An aspartate on one strand of the target, a DUF4178 domain-containing protein from Pseudomonadota, holds out its carboxylate to both chains of an antibody Fv. Around it lies a surface rich in acidic and aromatic side chains.

The target: MQIVLERGVDDIVFGMTEAELVTLLGEPDKVESDSEYGITRLFYYKRKLVLNIEDSNDSCLGWLEVHNHQARWLGLNPWTLAPDILLARLGHYLHDTYAVDDYGGMESYNFDRYWLELQYVLGDLSAFNFGVTYGADDRPLWPPR

The starting Fv: VH: QVQLQQSRAELARPGASVKMSCKASGYTSPGDRMQWVKQRPGQALEWIGYIRPGYGLTKNNQKFKDKATLTADKSSSTAYMQLSSLTSDDSAVYYCARTGGIKSYWGQGTTLTVSS VL: DIVLTQSPAILSVTPGDSVSLSCRASQSVGNNLHWYQQRSHESPRLLITYATDLASGIPSRFSGNGSGTDFTLNINSVETEDFGMYFCQQFLRSPRTFGGGTKLEIK

Here is the predicted structure of the unmutated complex.
């Protein structure tokens, strides 16, 4: 499983519709819809992925949660790196810095300009979350398919 | 362009509650934060908290934990702040704001007056 | 909580002067610092983000420097429209606190 920032995971690409994702991956194991936030979440338990379909982005995939601890980014496994090492490598790659949100038992490290979030639970990386980035016109920069 | 339109000025009695709104045009993905800021006349800005509407997560300044409740309605791109158990110390201008990268969007402010 | 201390509290200048405003954090915030301008009866306006990055639409006479705990906002050749309040805000950690402000006033 290969994470490609600003693009997606393997053949899962930002900008895909729910129908395209179901064709690619099969039926999700669970679907949660949140009409208050305009988000439909597709859960794939075996793949350990959560796909967020965003109404504000024409009901397209705009945000991915990667809970699969075997996933790789640039040949590295983020779950095997010390937190400060992973954050430094991401910071160098993006030429950017992070901010921290502390929710008690979970810390969220955010590269907000790149729509990237690392969730740590009790000091261990739990989820690698990221989304499509936006242009100067505040519209999503959908990667080519 | 993103614009933030806040609700009209409020007049309230001590002990009451008020709910203010902040409507965003061009509001975007669940990773966003809408922050709320208090400013008493001639005073510095105070950070109240933010809401992440996509996750339904909020973070309040401990100073405001029993004072301010933050909610959102993504379908109307509107964030809300409810202030409870009002006192004269709650008389202020309240701003909503979204700042991301080199861009910042601030509402025009909502004035709250609490008088007996 | 990270406390931001701004100095001076009041800075009286003549248009055309160049000035520097200080913001000091009680602990390191890296470069996670905003500078805002607030004119009388207006909402705050972002001038600088990430300590040094000029915000969209802001004139080049504004600049920021510093990292960690010590930050400076520079205004090169103050114009009459620049008088008002200036605030720093850290956004490394919640609560995302503000400094007490510096009032830039005409001498």
């Amino acid at each position: 499983m290969q994470i490609v920032l600003e693009r997606g995971v393997d053949d899962i690409v930002f900008g895909m519709t729910e129908a395209e994702l179901v064709t690619l991956l099969g039926e999700p194991d669970k679907v949660e819809s949140d009409s208050e936030y305009g988000i439909t979440r597709l859960f794939y338990y075996k793949r350990k992925l959560v796909l967020n379909i965003e109404d504000s982005n024409d009901s397209c995939l705009g945000w991915l949660e990667v809970h699969n601890h075997q996933a790789r980014w640039l040949g590295l496994n983020p779950w095997t790196l010390a937190p400060d090492i992973l954050l430094a490598r991401l910071g160098h790659y993006l030429h950017d810095t992070y901010a921290v949100d502390d929710y008690g038992g979970m810390e969220s490290y955010n590269f907000d300009r790149y729509w990237l979030e690392l969730q740590y639970v009790l000091g261990d990386l739990s989820a690698f979350n990221f989304g499509v980035t936006y242009g100067a016109d505040d519209r999503p920069l959908w990667p080519p398919r | 362009q993103v614009q933030l339109q806040q609700s009209r000025a409020e007049l309230a009695r001590p002990g009451a509650s008020v709910k203010m709104s902040c409507k965003a045009s061009g509001y975007t993905s669940p990773g966003d934060r809408m922050q709320w800021v208090k400013q008493r006349p001639g005073q510095a800005l105070e950070w109240i908290g933010y809401i992440r509407p996509g996750y339904g997560l909020t973070k309040n300044n401990q100073k405001f934990k029993d004072k301010a409740t933050l909610t959102a309605d993504k379908s109307s791109s509107t964030a809300y702040m409810q202030l409870s158990s009002l006192t004269s110390d709650d008389s202020a201008v309240y701003y909503c704001a979204r700042t991301g990268g080199i861009k910042s969007y601030w509402g025009q402010g909502t004035t709250l007056t609490v008088s007996s | 909580d990270i406390v931001l201390t701004q100095s001076p509290a009041i800075l009286s200048v003549t248009p055309g002067d160049s000035v520097s405003l200080s913001c000091r954090a009680s602990q390191s915030v890296g470069n996670n610092l905003h500078w805002y301008q607030q004119r009388s009866h207006e909402s705050p306006r972002l001038l600088i983000t990430y300590a040094t990055d000029l915000a969209s639409g802001i004139p080049s006479r504004f600049s920021g420097n510093g990292s960690g705990t010590d930050f400076t906002l520079n205004i090169n050749s103050v114009e009459t429209e620049d008088f008002g309040m200036y605030f720093c805000q850290q956004f490394l950690r919640s609560p995302r606190t503000f400094g007490g402000g510096t009032k830039l006033e005409i001498k």

All structures here are computed, and every verdict on binding comes from a prediction of the interface, not from a measurement. Antibody residues are marked HC or LC and numbered sequentially along each chain; unmarked residues belong to the target.

The aspartate is D101. It forms salt bridges with HC R33 and LC R96 and a hydrogen bond with HC Y50. Nearby, CDR-H1 lies against W115, CDR-H2 reaches Y37, W63 and E117, and the light chain covers T97 to V100 and R113. Each trial alters the working design, the best so far, and is compared with it.

Trial 1 makes the substitution HC R33->F in CDR-H1, where the arginine bridges D101 and D112. The result is a much poorer predicted binder. Phenylalanine finds no lasting contact, probably because a nonpolar ring offers neither charge nor hydrogen bonds to these carboxylates.

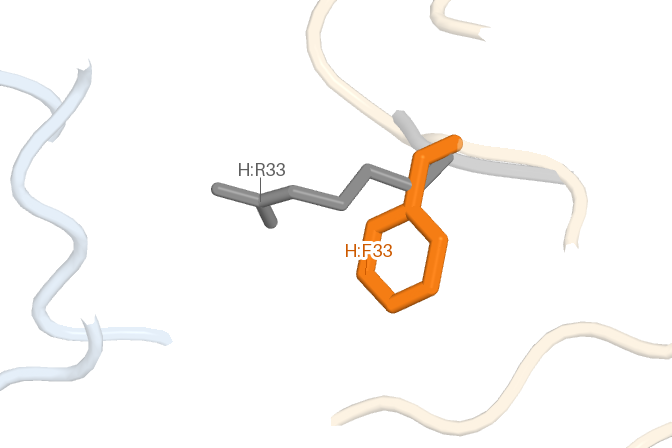
HC R33->F, with the old binder laid onto the new pose, the old side chain gray and the new one orange; target residues, blue in close-ups, are too distant to be drawn here. Here and below, any dashes link polar atoms that lie close in one sampled model; the description keeps to bonds found in a majority of the models.

Trial 2 pairs HC P53->V in CDR-H2 with HC G101->E in CDR-H3. The proline rests on Y37, and the glycine only grazes R113. Predicted binding is essentially unchanged, and the working design stays. Valine takes over the contact with Y37, while glutamate merely brushes W115. CDR-H1 picks up contacts with Y37, S56 and Y134, to no evident net benefit.

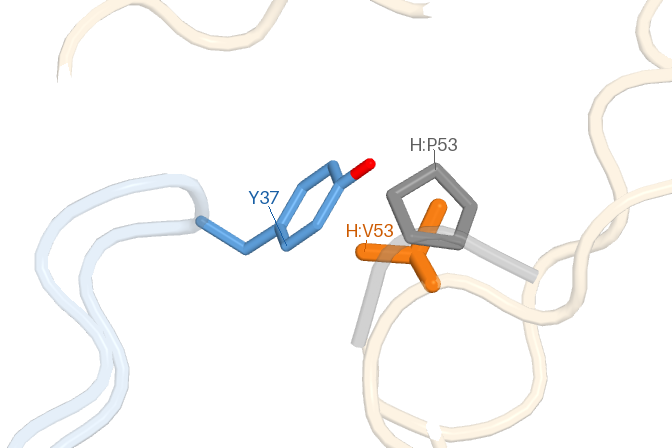
HC P53->V beside target Y37.

Trial 3 tests HC S29->D, at a CDR-H1 serine lying against W115. The modelled interaction gets weaker. Aspartate still touches W115, so the contacts do not explain the loss. One possibility is that a negative charge is unwelcome near the indole ring and the acidic E54.

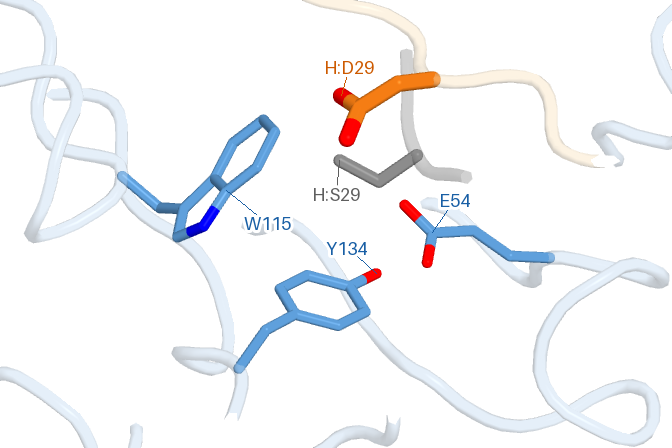
HC S29->D with target E54, W115 and Y134.

Trial 4 returns to the arginine between D101 and D112 with HC R33->H. This substitution is expected to reduce affinity. Histidine hydrogen-bonds to D101, but the salt bridges go, as does the bond from HC Y50 to Y103. A short, mostly neutral donor seems to recover only part of what arginine supplies, which would explain why it falls between arginine and phenylalanine.

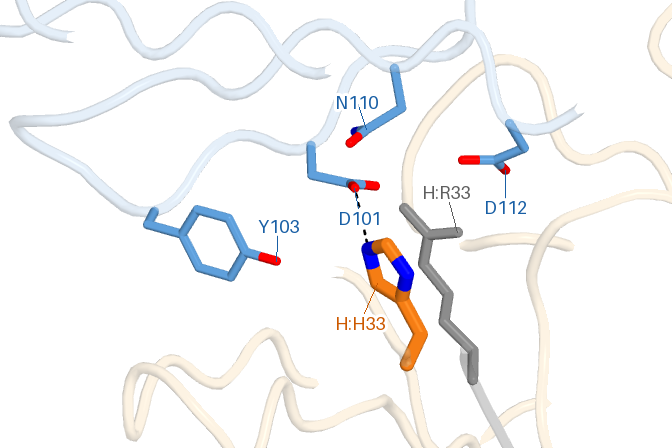
HC R33->H with target D101, Y103, N110 and D112.

Trial 5 combines HC Y55->G, LC N32->Y and LC S94->K. The CDR-H2 tyrosine packs against W63 and hydrogen-bonds to it, the CDR-L1 asparagine bonds to T97 and the Y98 backbone, and the CDR-L3 serine skims V100 and D101. The modelled interface deteriorates sharply. Yet LC Y32 keeps the old bonds and adds packing, and LC K94 gains a salt bridge to D101. Glycine, however, abandons W63, and the pose shifts. Losing the HC Y55 ring is a plausible cause, though the trial cannot separate the substitutions.

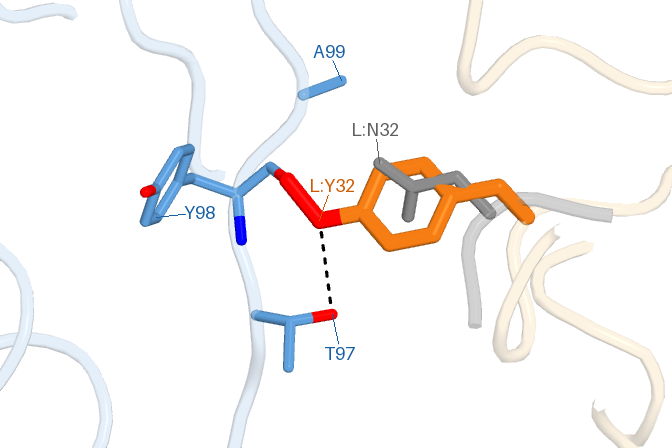
LC N32->Y with target T97, Y98 and A99.

In trial 6, LC Y50->W replaces a CDR-L2 ring lying against R113, and LC R93->Q replaces a CDR-L3 side chain resting on V100. Predicted binding is greatly reduced. The Fv has no reliable placement, so new contacts cannot be read. The larger ring may not fit, or the positive charge may be missed on this acidic surface.

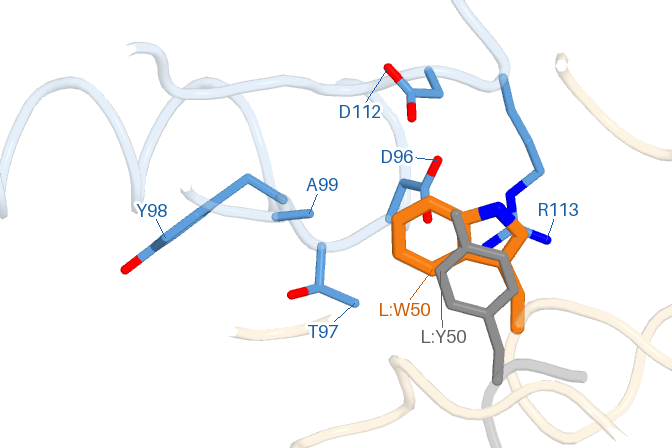
LC Y50->W with target D96 to A99, D112 and R113.

Trial 7 brings together HC S29->P, HC G31->S and HC R52->Y. The serine contacts W115, the glycine scarcely reaches it, and the CDR-H2 arginine pairs with E117. This variant is a far poorer predicted binder, and its position on the target becomes uncertain. Tyrosine cannot supply the salt bridge, and proline could distort CDR-H1; either or both may be responsible.

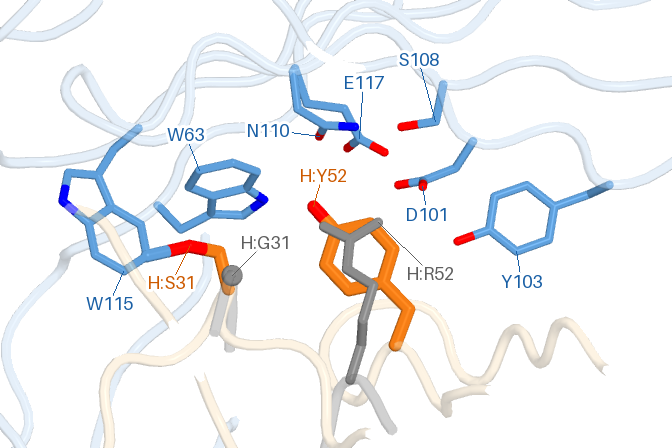
HC R52->Y and HC G31->S among target residues including W63, Y103, W115 and E117.

Trial 8 makes HC G101->D, at the glycine grazing R113, and LC R96->S, at the CDR-L3 arginine paired with target D101. The modelled interaction gets much weaker, with no dependable pose. Since an acid at HC position 101 was tolerated in trial 2, suspicion falls mainly on the loss of the arginine.

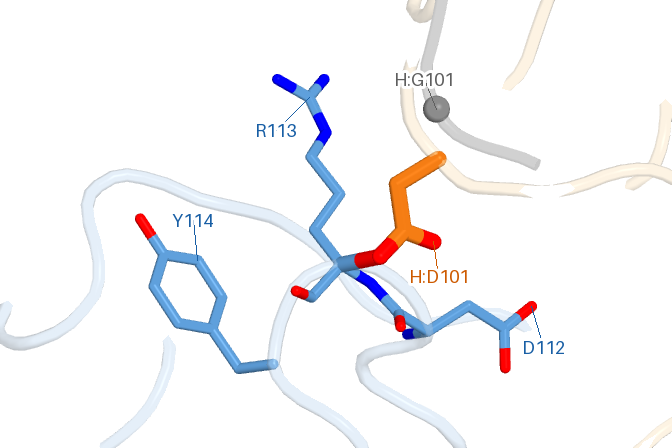
HC G101->D with target D112, R113 and Y114.

Trial 9 is LC L92->E, at a CDR-L3 residue whose backbone hydrogen-bonds to that of V100. The change is expected to reduce affinity greatly. The backbone bond survives, so the contacts give no explanation. The likeliest cost is placing a carboxylate against an already negative surface.

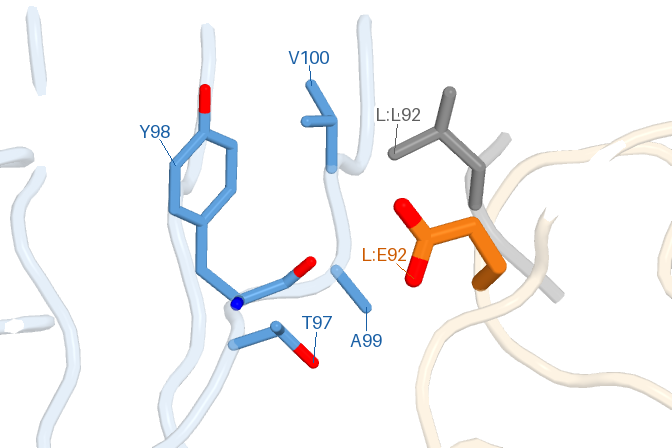
LC L92->E with target T97 to V100.

Trial 10 combines HC T28->E, HC S104->I and LC L92->R. The CDR-H1 threonine touches Y134, the CDR-H3 serine has no regular partner, and the leucine makes its backbone bond to V100. Predicted binding is improved, and all three substitutions enter the working design. LC R92 keeps that bond, lies against Y98, and hydrogen-bonds to its side chain and backbone. HC E28 only brushes S56 and HC I104 has no steady contact, while HC Y27 gains contacts and CDR-H2 loses some. The arginine is an attractive explanation, given how glutamate fared there, but it is not tested alone.

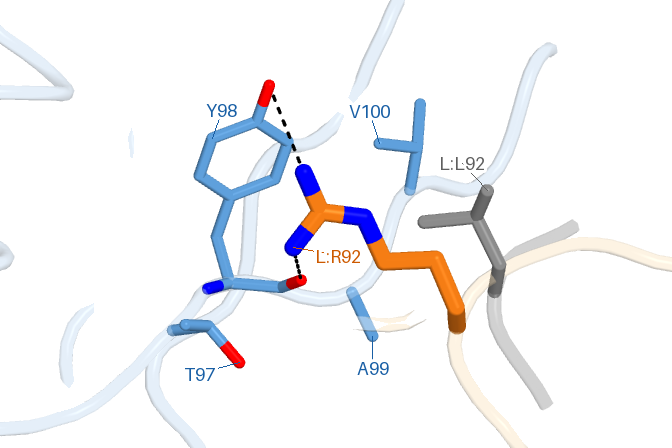
LC L92->R with target T97 to V100.

Trial 11 makes HC G54->I, at a CDR-H2 glycine just within reach of Y37, and HC I102->P, at a CDR-H3 residue lying against R113. The modelled interface improves, and both substitutions are carried forward. Isoleucine packs against Y37 and I39, proline retains R113, and HC P30 gains contact with N52 and W63. Covering a hydrophobic patch probably helps, and proline may stiffen its loop, but their shares are unknown.

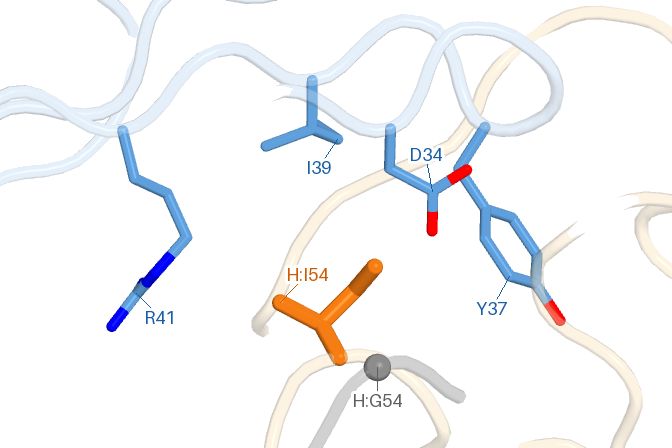
HC G54->I, with the old binder laid onto the new pose, beside target D34, Y37, I39 and R41.

Trial 12 tests HC Y27->L, HC P53->Q and HC Y55->F. The first tyrosine touches S56 and Y134, hydrogen-bonding to the latter; the proline rests on Y37; and the second tyrosine now bonds to W63 and E65. The variant is a poorer predicted binder. Glutamine keeps Y37, but leucine and phenylalanine make only glancing contacts. The missing tyrosine hydrogen bonds are a likely cause, though neither substitution is isolated.

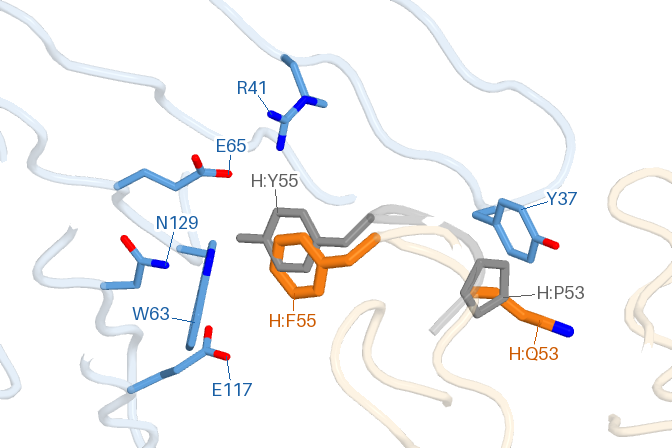
HC Y55->F and HC P53->Q among target residues including Y37, W63, E65 and N129.

Trial 13, LC N32->A, removes an amide that hydrogen-bonds to the Y98 backbone. Predicted binding is reduced. Alanine just brushes T97, and heavy-chain contacts with W115 and M106 also slip. The position appears to need a side chain that can reach that backbone and bond to it.

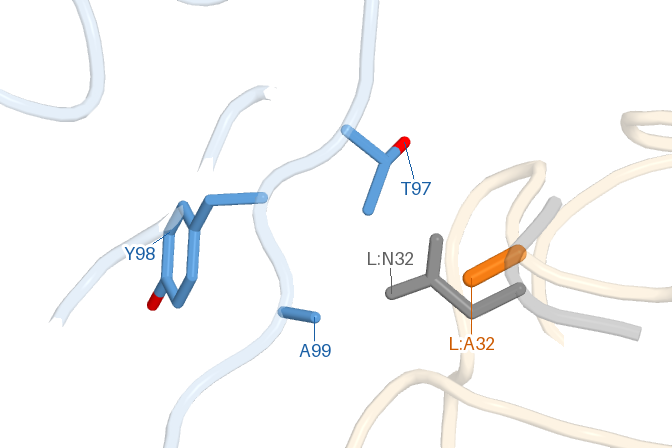
LC N32->A with target T97, Y98 and A99.

Trial 14 joins HC R33->T to HC Y55->F. The arginine bridges D101 and D112 and now also bonds to N110, while the tyrosine bonds to W63 and E65. The modelled interface deteriorates severely, leaving no trustworthy pose. HC Y55->F did not abolish the pose in trial 12, and the other replacements of HC R33 were costly, so the threonine is probably a major contributor.

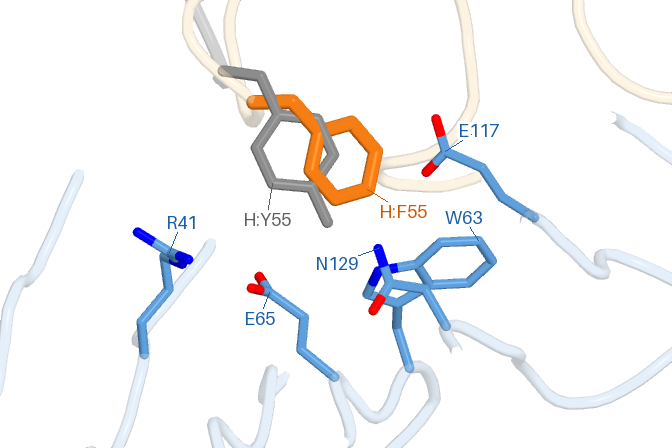
HC Y55->F with target R41, W63, E65, E117 and N129.

Trial 15 makes HC R52->V and LC R93->F, at the arginines that pair with E117 and rest on V100, respectively. The pair is expected to reduce affinity by a wide margin. Valine barely reaches Y103, and phenylalanine finds no steady partner. As in trials 6 and 7, losing positive charge may be to blame, although neither arginine is ever replaced alone.

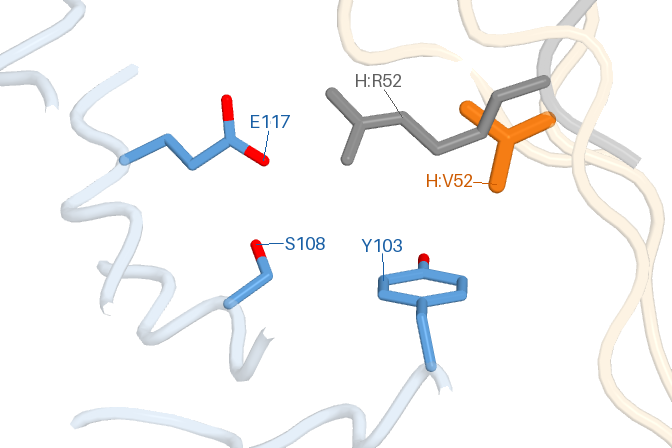
HC R52->V with target Y103, S108 and E117.

Trial 16 is HC G31->M, at a CDR-H1 glycine that now lightly touches W63. The modelled interaction gets stronger, and methionine joins the working design. It packs against W63, N110, D112, W115 and L116. HC Y55 gains a bond to N129 and HC P102 reaches W115, although HC R33 loses its bond to N110. This substitution stands alone, so it earns the credit: a flexible, nonpolar chain seems to fill space that glycine left empty by the tryptophans.

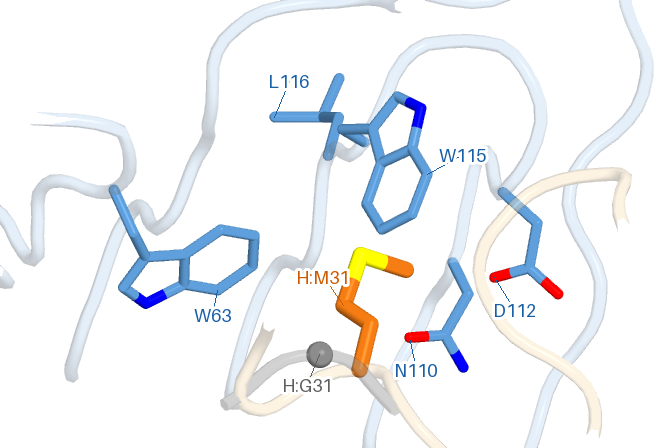
HC G31->M with target W63, N110, D112, W115 and L116.

The best design overall carries HC T28->E, HC G31->M, HC G54->I, HC I102->P, HC S104->I and LC L92->R. It is a far better predicted binder than the starting Fv, and its interface is modelled with confidence.

Its sequence: VH: QVQLQQSRAELARPGASVKMSCKASGYESPMDRMQWVKQRPGQALEWIGYIRPIYGLTKNNQKFKDKATLTADKSSSTAYMQLSSLTSDDSAVYYCARTGGPKIYWGQGTTLTVSS VL: DIVLTQSPAILSVTPGDSVSLSCRASQSVGNNLHWYQQRSHESPRLLITYATDLASGIPSRFSGNGSGTDFTLNINSVETEDFGMYFCQQFRRSPRTFGGGTKLEIK

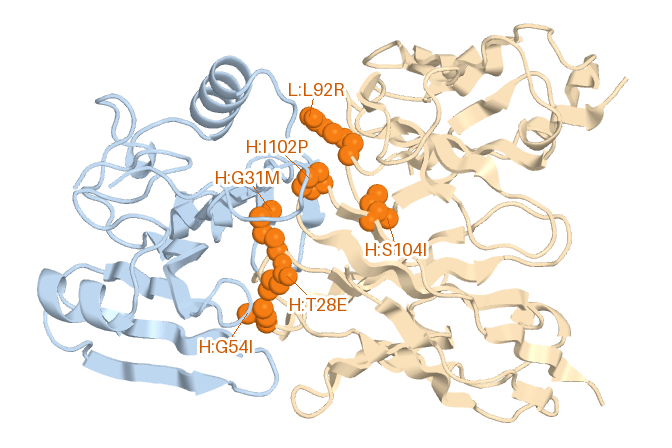
The final complex, with the target pale blue, the binder pale orange, and side chains that differ from the start as orange spheres.

On this target, the predictions favor positive charge facing the carboxylates. The clearest case is HC R33 between D101 and D112. Evidence from combined substitutions also supports LC R96 at D101, HC R52 at E117, and arginines at LC positions 92 and 93, along Y98 and V100.

They also favor nonpolar side chains where there is room: methionine at HC position 31 by W63 and W115 and, less certainly, isoleucine at HC position 54 over Y37 and I39. Polar edges appear to want hydrogen bonds, from LC N32 to the Y98 backbone and probably from HC Y55 to W63, E65 and N129.

The predictions disfavor trading away those arginines, stripping those hydrogen-bonding groups, or placing an acid at HC position 29 or LC position 92. The warning about acids is local, since glutamate is tolerated in designs that put it at HC position 28 or 101, where it hardly touches the target.